Interviewer: A methionine on a target helix lies against three hydrophobic side chains of this 63-residue minibinder. The target is a pyridoxamine 5'-phosphate oxidase family protein from Zhenpiania hominis, possibly just one domain of it.

The target sequence is: MDEIMEFLKECKTSFVATCGGDQPYVRPQGFSMIYNGSLCFCTADEKATSKELKANPNVEISAANGTKFIRIRGKAEFQGQDAAEKALEMMPQLAQMVRPGKFEIFAVKGGTAVIADLTTGESKTIAL

The starting binder is: NEPDYLAIYKRAGEAETPAEFVQWAKDAIAEAEEKGYSPKVKKRIYEDIDILARLFVQFKVFQ

This is the structural model for those sequences.
């Protein structure tokens, strides 16, 4: 888990893939955290990402930084207000971009993260 | 000699377009230089602008 978080912090932006029926969507995101042992990301209730994940929880996140790459795959599980409050503590800037009561946190569970580094030739698979 | 960081962030959240966000960012940088904040304070301001830009794209630009 810590290795995943360190890599995502280095990339700064990661990209979230969702299903809208049979149409794939991919969108940038700028927040992640470990909360209650799970890797978590954010969206907002009014956003298409939120609606898509609630209809089909299959989700993938990708990011790159130079020759380092990550792929995170699993199922979205939306969290309660306690997770949203923790996210706002960790990144207060979120409060300026999302309306109170619309902010949402989802955990990615039941899948894997793969980190690959083409400079060293190393790769690692981490269960989520 | 530290700014009110939350006051800076509030104005960023009022931007609705990329042009408005960019103008806010330029104004925040110019103010930091005019006020002569320490290198540490300016670095934090620049880092916060970077964070806010990524969140602006996520929440205000893309659906």
């Amino acid at each position: 888990m810590d290795e995943i978080m360190e890599f995502l912090k280095e990339c700064k932006t990661s990209f979230v893939a969702t299903c809208g029926g049979d149409q794939p969507y991919v969108r940038p995101q700028g927040f992640s955290m470990i909360y209650n042992g799970s890797l978590c990301f954010c969206t907002a209730d009014e956003k298409a990402t939120s609606k898509e994940l609630k209809a089909n929880p299959n989700v993938e996140i990708s990011a790159a930084n130079g020759t380092k790459f990550i792929r995170i795959r699993g199922k979205a599980e939306f969290q309660g207000q306690d997770a949203a409050e923790k996210a706002l503590e960790m990144m207060p800037q979120l409060a300026q971009m999302v309306r109170p009561g619309k902010f949402e946190i989802f955990a990615v569970k039941g899948g894997t993260a793969v980190i690959a580094d083409l400079t060293t030739g190393e790769s690692k698979t981490i269960a989520l | 000699n530290e700014p009110d960081y939350l006051a800076i962030y509030k104005r960023a959240g009022e931007a609705e377009t990329p042009a408005e966000f960019v103008q806010w960012a330029k104004d925040a940088i110019a103010e930091a230089e005019e006020k002569g904040y320490s290198p540490k304070v300016k670095k934090r301001i620049y880092e916060d602008i970077d964070i806010l830009a990524r969140l602006f794209v996520q929440f205000k630009v893309f659906q």

Designer: That methionine is M97, and the binder meets it mainly with its third helix. Every structure and binding verdict here comes from computation, with nothing measured. Each mutant is compared with the parent sequence, meaning the best design so far. Changes are always in the binder, and the residues they touch are the target's.

Interviewer: K10, in the first helix, only grazes the target's Q96. Does K10->L give better affinity?

Designer: No, poorer predicted affinity. Leucine also just grazes Q96, while the binder's Q63 trades a backbone hydrogen bond with A48 for one with R27. Those contacts don't clearly explain the loss.

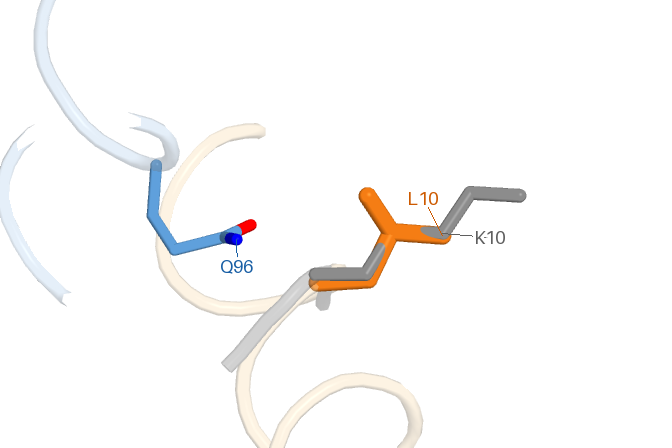
K10->L beside Q96, with the old side chain gray, the new one orange and target residues blue. Here and below, any dashes link polar atoms that lie close in one sampled model; the discussion ignores those that don't recur across predictions.

Interviewer: L52, in the third helix, rests on Q93 and M97. Before I order L52->N, does it hurt binding?

Designer: No, it's predicted to be essentially neutral. Asparagine keeps both contacts, and the binder's Y9 picks up P92. This spot apparently tolerates a polar group of similar size, but the parent sequence stays.

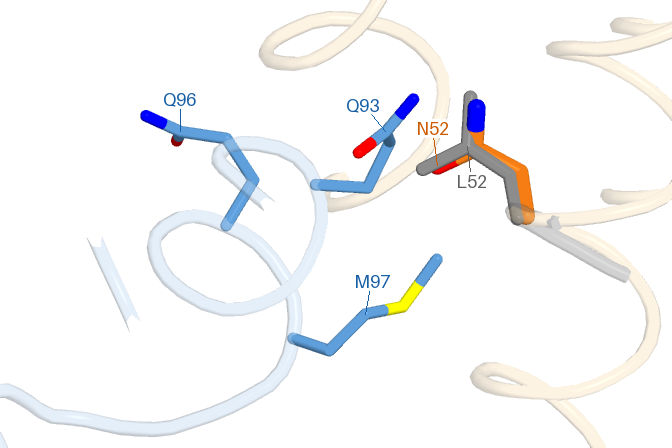
L52->N with the target's Q93, Q96 and M97.

Interviewer: F56, one turn along, lies against M97. Does F56->S disrupt association?

Designer: Yes, modelled association suffers. Serine still touches M97, but probably covers much less of its greasy side chain than the ring does.

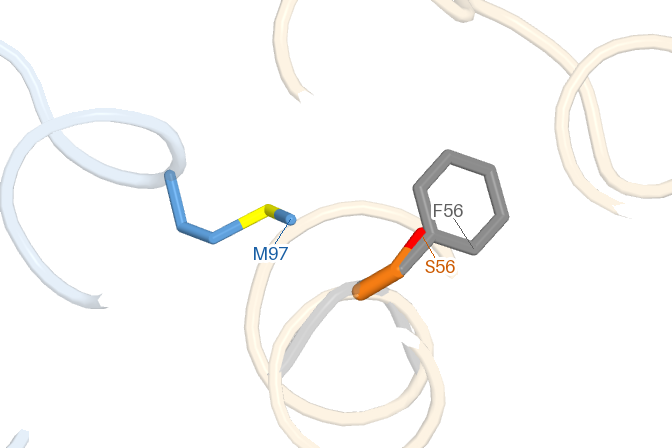
F56->S with the target's M97.

Interviewer: F62, in the tail, sits on P28, and its backbone hydrogen-bonds to K47. How does F62->L fare?

Designer: About equally in the prediction, so it isn't adopted. Leucine preserves both interactions, while the binder's F59 gains F103 and L55 loses G30. An aliphatic group seems enough against the proline, and the backbone bond needs no ring.

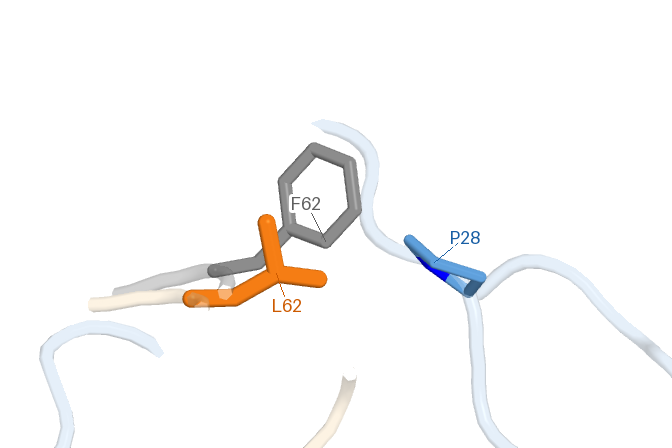
F62->L with the target's P28.

Interviewer: A12, in the first helix, brushes M97. L55, in the third, nestles among G30, M91, Q93, L94 and M97. Does A12->D/L55->V gain or lose affinity?

Designer: It loses a great deal of predicted affinity, and no reliable bound arrangement emerges. Valine may underfill the hydrophobic patch, or aspartate may put a charge too near M97. The pair can't tell us which.

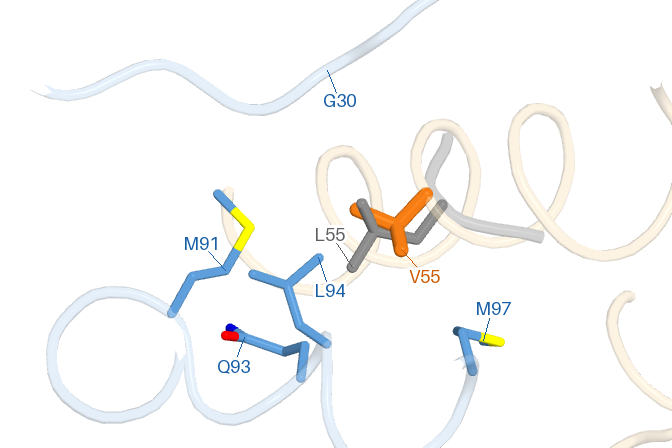
L55->V with the target's G30, M91, Q93, L94 and M97.

Interviewer: F59, in the third helix, contacts C42, T43, A44, M97 and V98, and its backbone bonds to K47. Does F59->K improve affinity?

Designer: No, predicted affinity is far poorer, and the binder's placement becomes uncertain. The ring occupies a largely nonpolar pocket, where lysine would presumably fill space badly and pay to bury its charge.

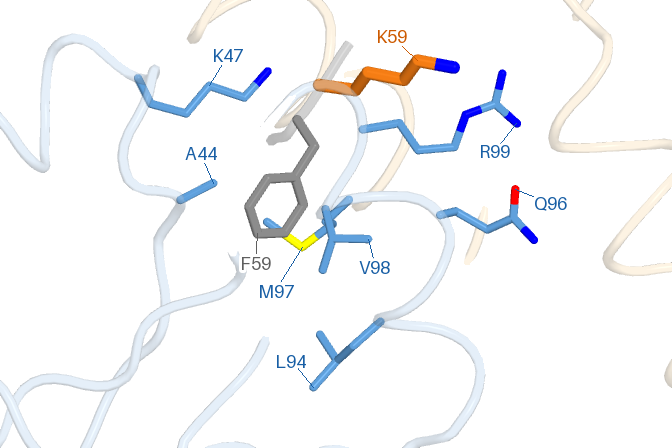
F59->K with target residues including A44, K47, L94, M97 and V98.

Interviewer: K10->V/F59->A changes that pocket residue along with the lysine skimming Q96. Would ordering it cost me binding?

Designer: Yes, predicted binding suffers badly, with no trustworthy complex. Alanine would leave the pocket mostly empty, which is my main suspicion. But the earlier K10 change is also unfavorable, so both may contribute.

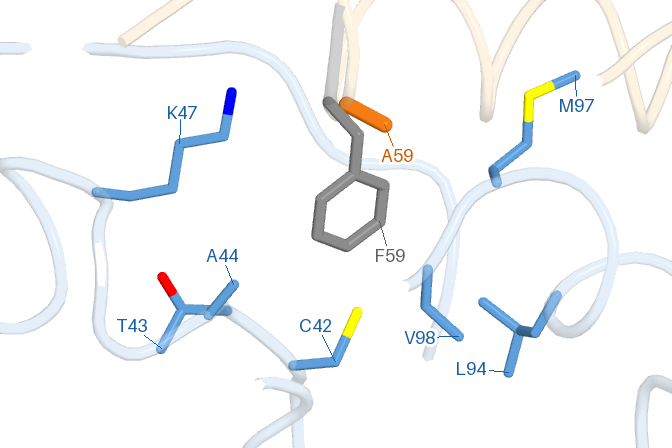
F59->A with target residues including C42, T43, A44, M97 and V98.

Interviewer: In the third helix, V41 has no lasting target contact and K60 just reaches M97. Does V41->Q/K60->R disrupt association?

Designer: No, it promotes association in the model, and becomes the parent sequence. R60 lies against M97 and hydrogen-bonds to the backbone of Q96, while the binder's F59 gains F103. Arginine's long, flat-ended side chain suits both jobs. Q41 still makes no steady contact, so R60 is the likelier cause, though it isn't isolated.

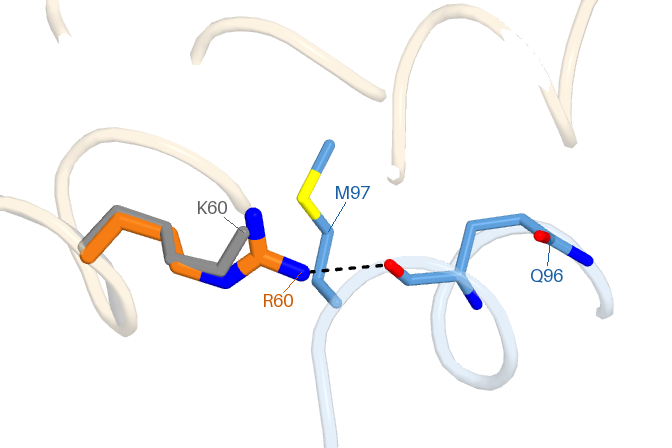
K60->R with the target's Q96 and M97.

Interviewer: D48, in the third helix, hydrogen-bonds to Q93. How does D48->K compare?

Designer: It's predicted to fare worse. Lysine hardly reaches Q93, and contact with Q96 passes from the binder's Y9 to L52. A carboxylate can accept a hydrogen bond from glutamine's amide and lysine cannot, which may explain the loss.

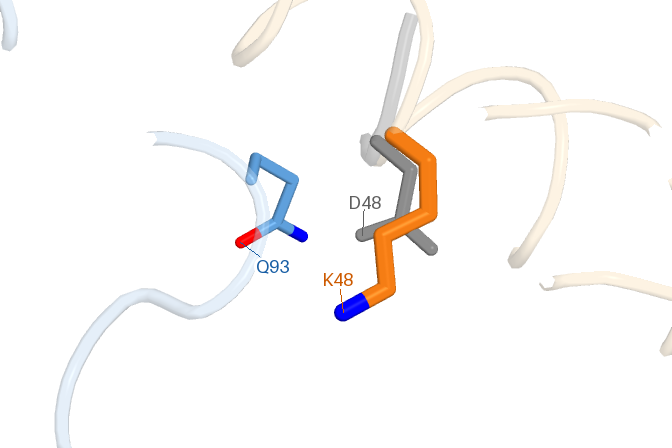
D48->K with the target's Q93.

Interviewer: Y9, in the first helix, leans on Q96. Is affinity gained or lost with Y9->R?

Designer: Gained, by prediction, so R9 joins the parent sequence. Arginine keeps the Q96 contact, while the binder's L52 adds Q96 and V57 reaches P28. A flexible polar side chain may suit this glutamine-rich edge and let the third helix settle closer.

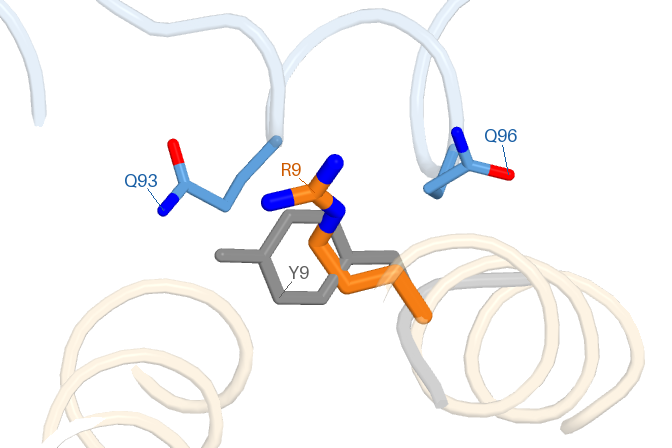
Y9->R with the target's Q93 and Q96.

Interviewer: L52 now touches Q93, Q96 and M97, and F56 covers M97. Does L52->Y/F56->L bring better affinity?

Designer: No, much poorer predicted affinity. Both positions keep their partners, and tyrosine even hydrogen-bonds to Q96. Yet the binder's F21 and F59 lose M97, and Q63 loses a backbone bond to T49. Redistributing bulk around the methionine may unseat the binder, though I can't blame either change alone.

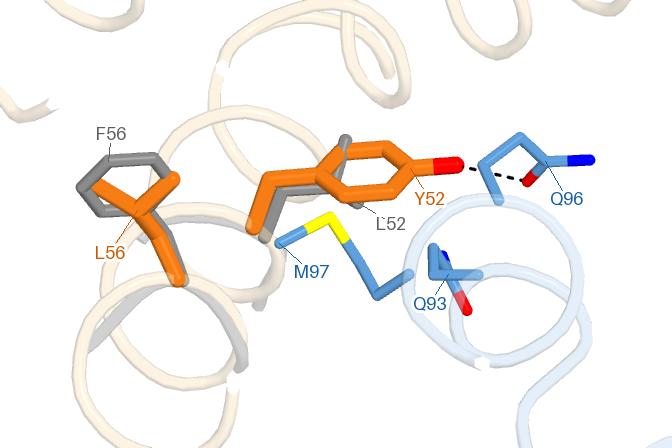
L52->Y/F56->L with the target's Q93, Q96 and M97.

Interviewer: L6, in the first helix, makes glancing contact with Q96. If I order L6->E, does binding suffer?

Designer: No, the predicted effect is essentially neutral, and the parent sequence stands. Glutamate has no steady partner, and the binder's R9 and V57 let go of Q96 and P28. Those contacts appear dispensable, which weakens my explanation for R9.

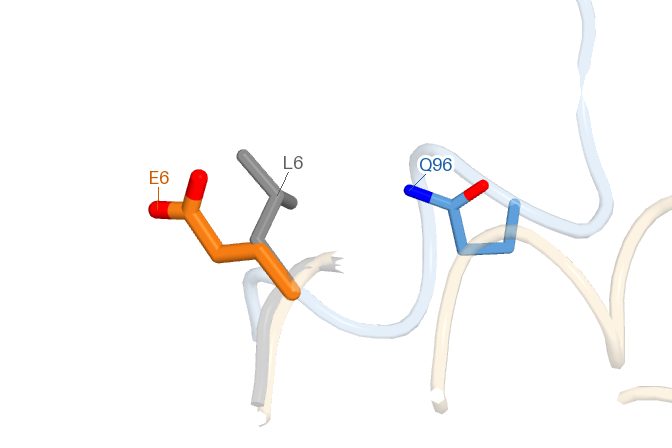
L6->E with the target's Q96.

Interviewer: F56 is on M97, and its neighbor V57 is on P28. Is association disrupted by F56->D/V57->L?

Designer: Yes, severely in the model. Both keep their partners and the binder's Q58 adds P28, but F21 loses M97, F62 loses R27, and Q63 loses its T49 bond. A carboxylate is a poor cover for methionine, and every mutant lacking the F56 ring does worse. Still, L57 could share the blame.

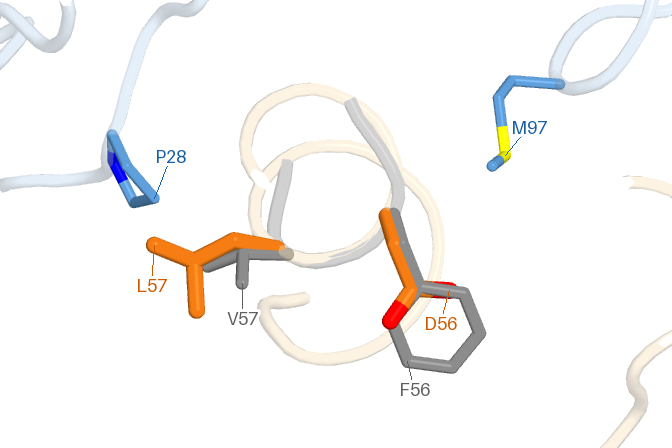
F56->D/V57->L with the target's P28 and M97.

Interviewer: Back to D48 and its hydrogen bond with Q93. How does D48->E do?

Designer: About equally, as computed, so aspartate stays. Glutamate retains the bond. Elsewhere, the binder's E16 forms a salt bridge with R99, R9 shifts from Q96 to Q93, and F59 packs against K47, while F21 loses M97 and L52 loses Q96. Taken with the lysine result, this suggests the carboxylate matters more than its reach.

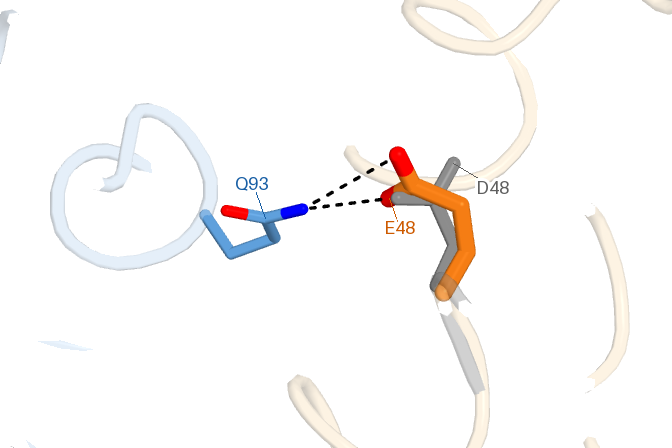
D48->E with the target's Q93.

Interviewer: Q58, in the third helix, lies on Q29 and hydrogen-bonds to the backbone of G30 and C42. F59 fills its pocket next door. Does Q58->R/F59->V gain or lose?

Designer: It loses heavily in predicted affinity, leaving no dependable binding mode. Arginine may not reproduce the amide's backbone bonds, and valine is probably too short for the pocket. That fits the other F59 mutants, but leaves the separate importance of Q58 unsettled.

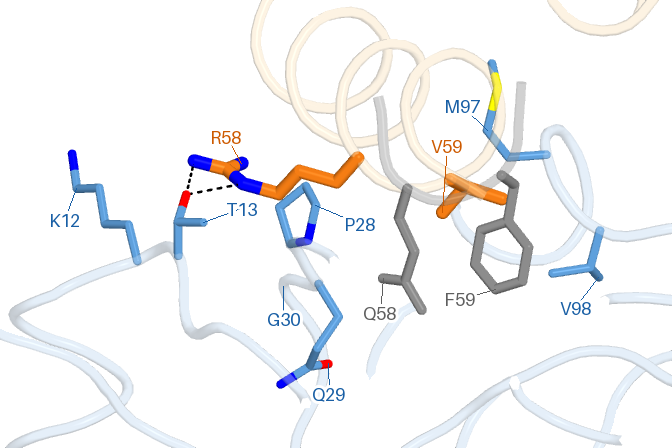
Q58->R/F59->V with target residues including P28, Q29, G30, M97 and V98.

Interviewer: E14, in the first helix, has no persistent contact with the target. Does E14->K give better affinity?

Designer: Yes, better predicted affinity, and K14 enters the parent sequence. Lysine makes no steady contact either, so the interface doesn't explain it. Overall charge or an effect on the binder's own helix is possible, but that's speculation.

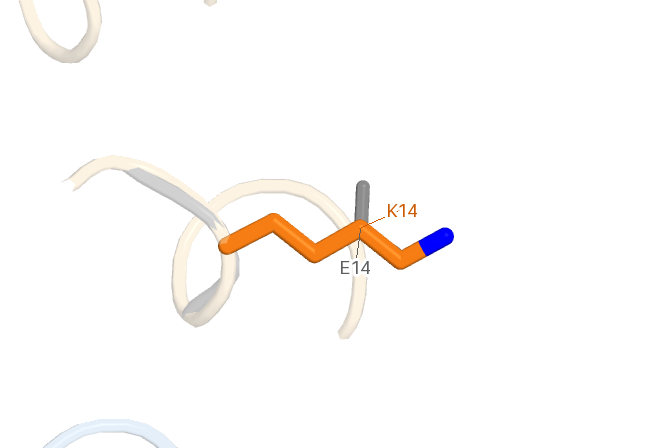
E14->K, with no target residue close enough to be drawn.

Interviewer: R54, in the third helix, presses against the target's K12, putting two positive charges close together. Before R54->S goes on my order, does it hurt binding?

Designer: Yes, binding is predicted to suffer. Serine removes that pairing and hydrogen-bonds to T13, but gives up the packing on K12. Arginine's contact may outweigh the repulsion, perhaps because the binder's D50 offers K12 a salt bridge.

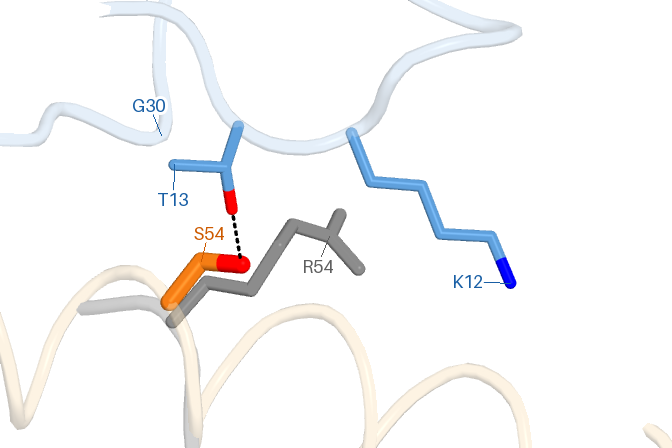
R54->S with the target's K12, T13 and G30.

Interviewer: A15, in a loop, has no regular target partner. R60 rests on M97 and bonds to the Q96 backbone. Does A15->M/R60->K disrupt association?

Designer: Yes, computed association weakens. M15 finds no steady partner, K60 keeps M97 but lacks the hydrogen bond, and the binder's F21 loses M97. That supports a role for arginine, although again a second change comes with it.

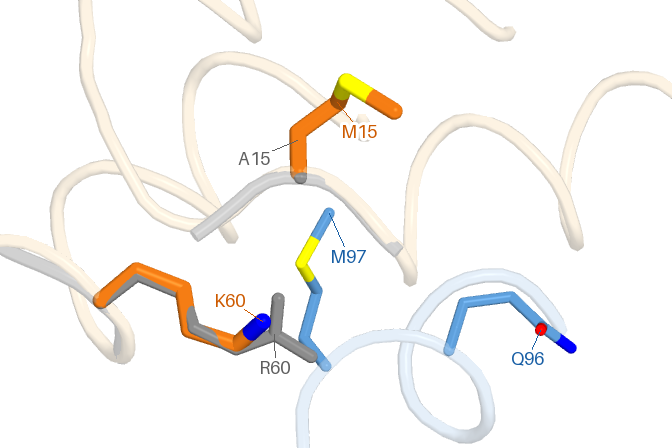
A15->M/R60->K with the target's Q96 and M97.

Interviewer: L55 still sits among G30, M91, Q93, L94 and M97. How does L55->F fare?

Designer: Worse, according to the prediction. The ring reaches F31 but loses Q93, and the binder's F59 adds packing on K47. Since the mutant containing valine also does poorly, leucine's size and shape may be the better match for this patch.

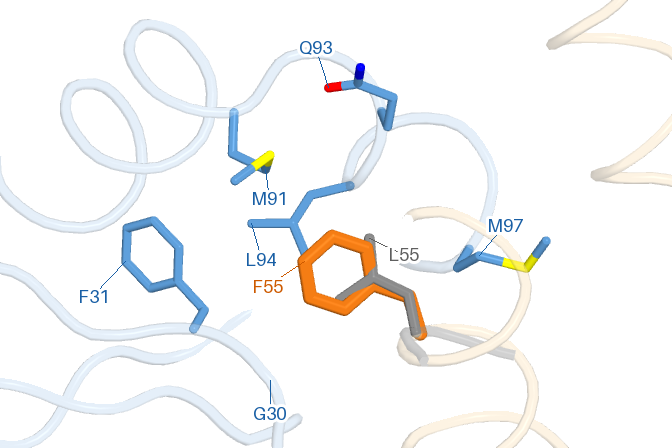
L55->F with the target's G30, F31, M91, Q93, L94 and M97.

Interviewer: Which design is best overall?

Designer: The one carrying Y9->R/E14->K/V41->Q/K60->R. Its modelled interface is confident, and its predicted binding is far better than the starting binder's.

Its sequence is: NEPDYLAIRKRAGKAETPAEFVQWAKDAIAEAEEKGYSPKQKKRIYEDIDILARLFVQFRVFQ

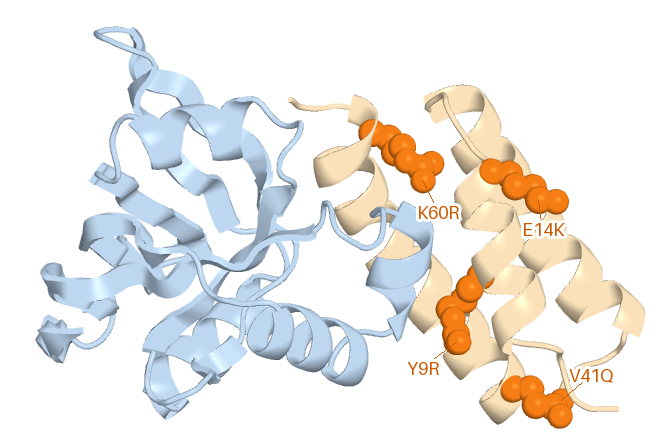
The whole final complex, with the target pale blue, the binder pale orange and the side chains that differ from the start as orange spheres.

Interviewer: So what does this target want from a binder?

Designer: The predictions favor a helix that surrounds the target's M97 with well-fitted hydrophobic groups. On the binder, that means phenylalanine at 59 for the pocket by C42, A44 and V98, leucine at 55 against M91 and L94, and phenylalanine at 56 over M97 itself.

Around that core, they favor a carboxylate at binder position 48 for Q93, arginine at 54 against K12, and probably arginine at 60 for the Q96 backbone. The binder's Q58 and tail supply hydrogen bonds to the target's backbone, though their separate worth is unknown. Arginine at 9 and lysine at 10 and 14 are preferred for less clear reasons, while 6, 52 and 62 each tolerate a substitution.

The predictions argue against shrinking or charging the hydrophobic core, putting a ring at 55, or reversing the charge at 48. They also discourage trading away packing for a new hydrogen bond, because around this site the fit appears to count for more.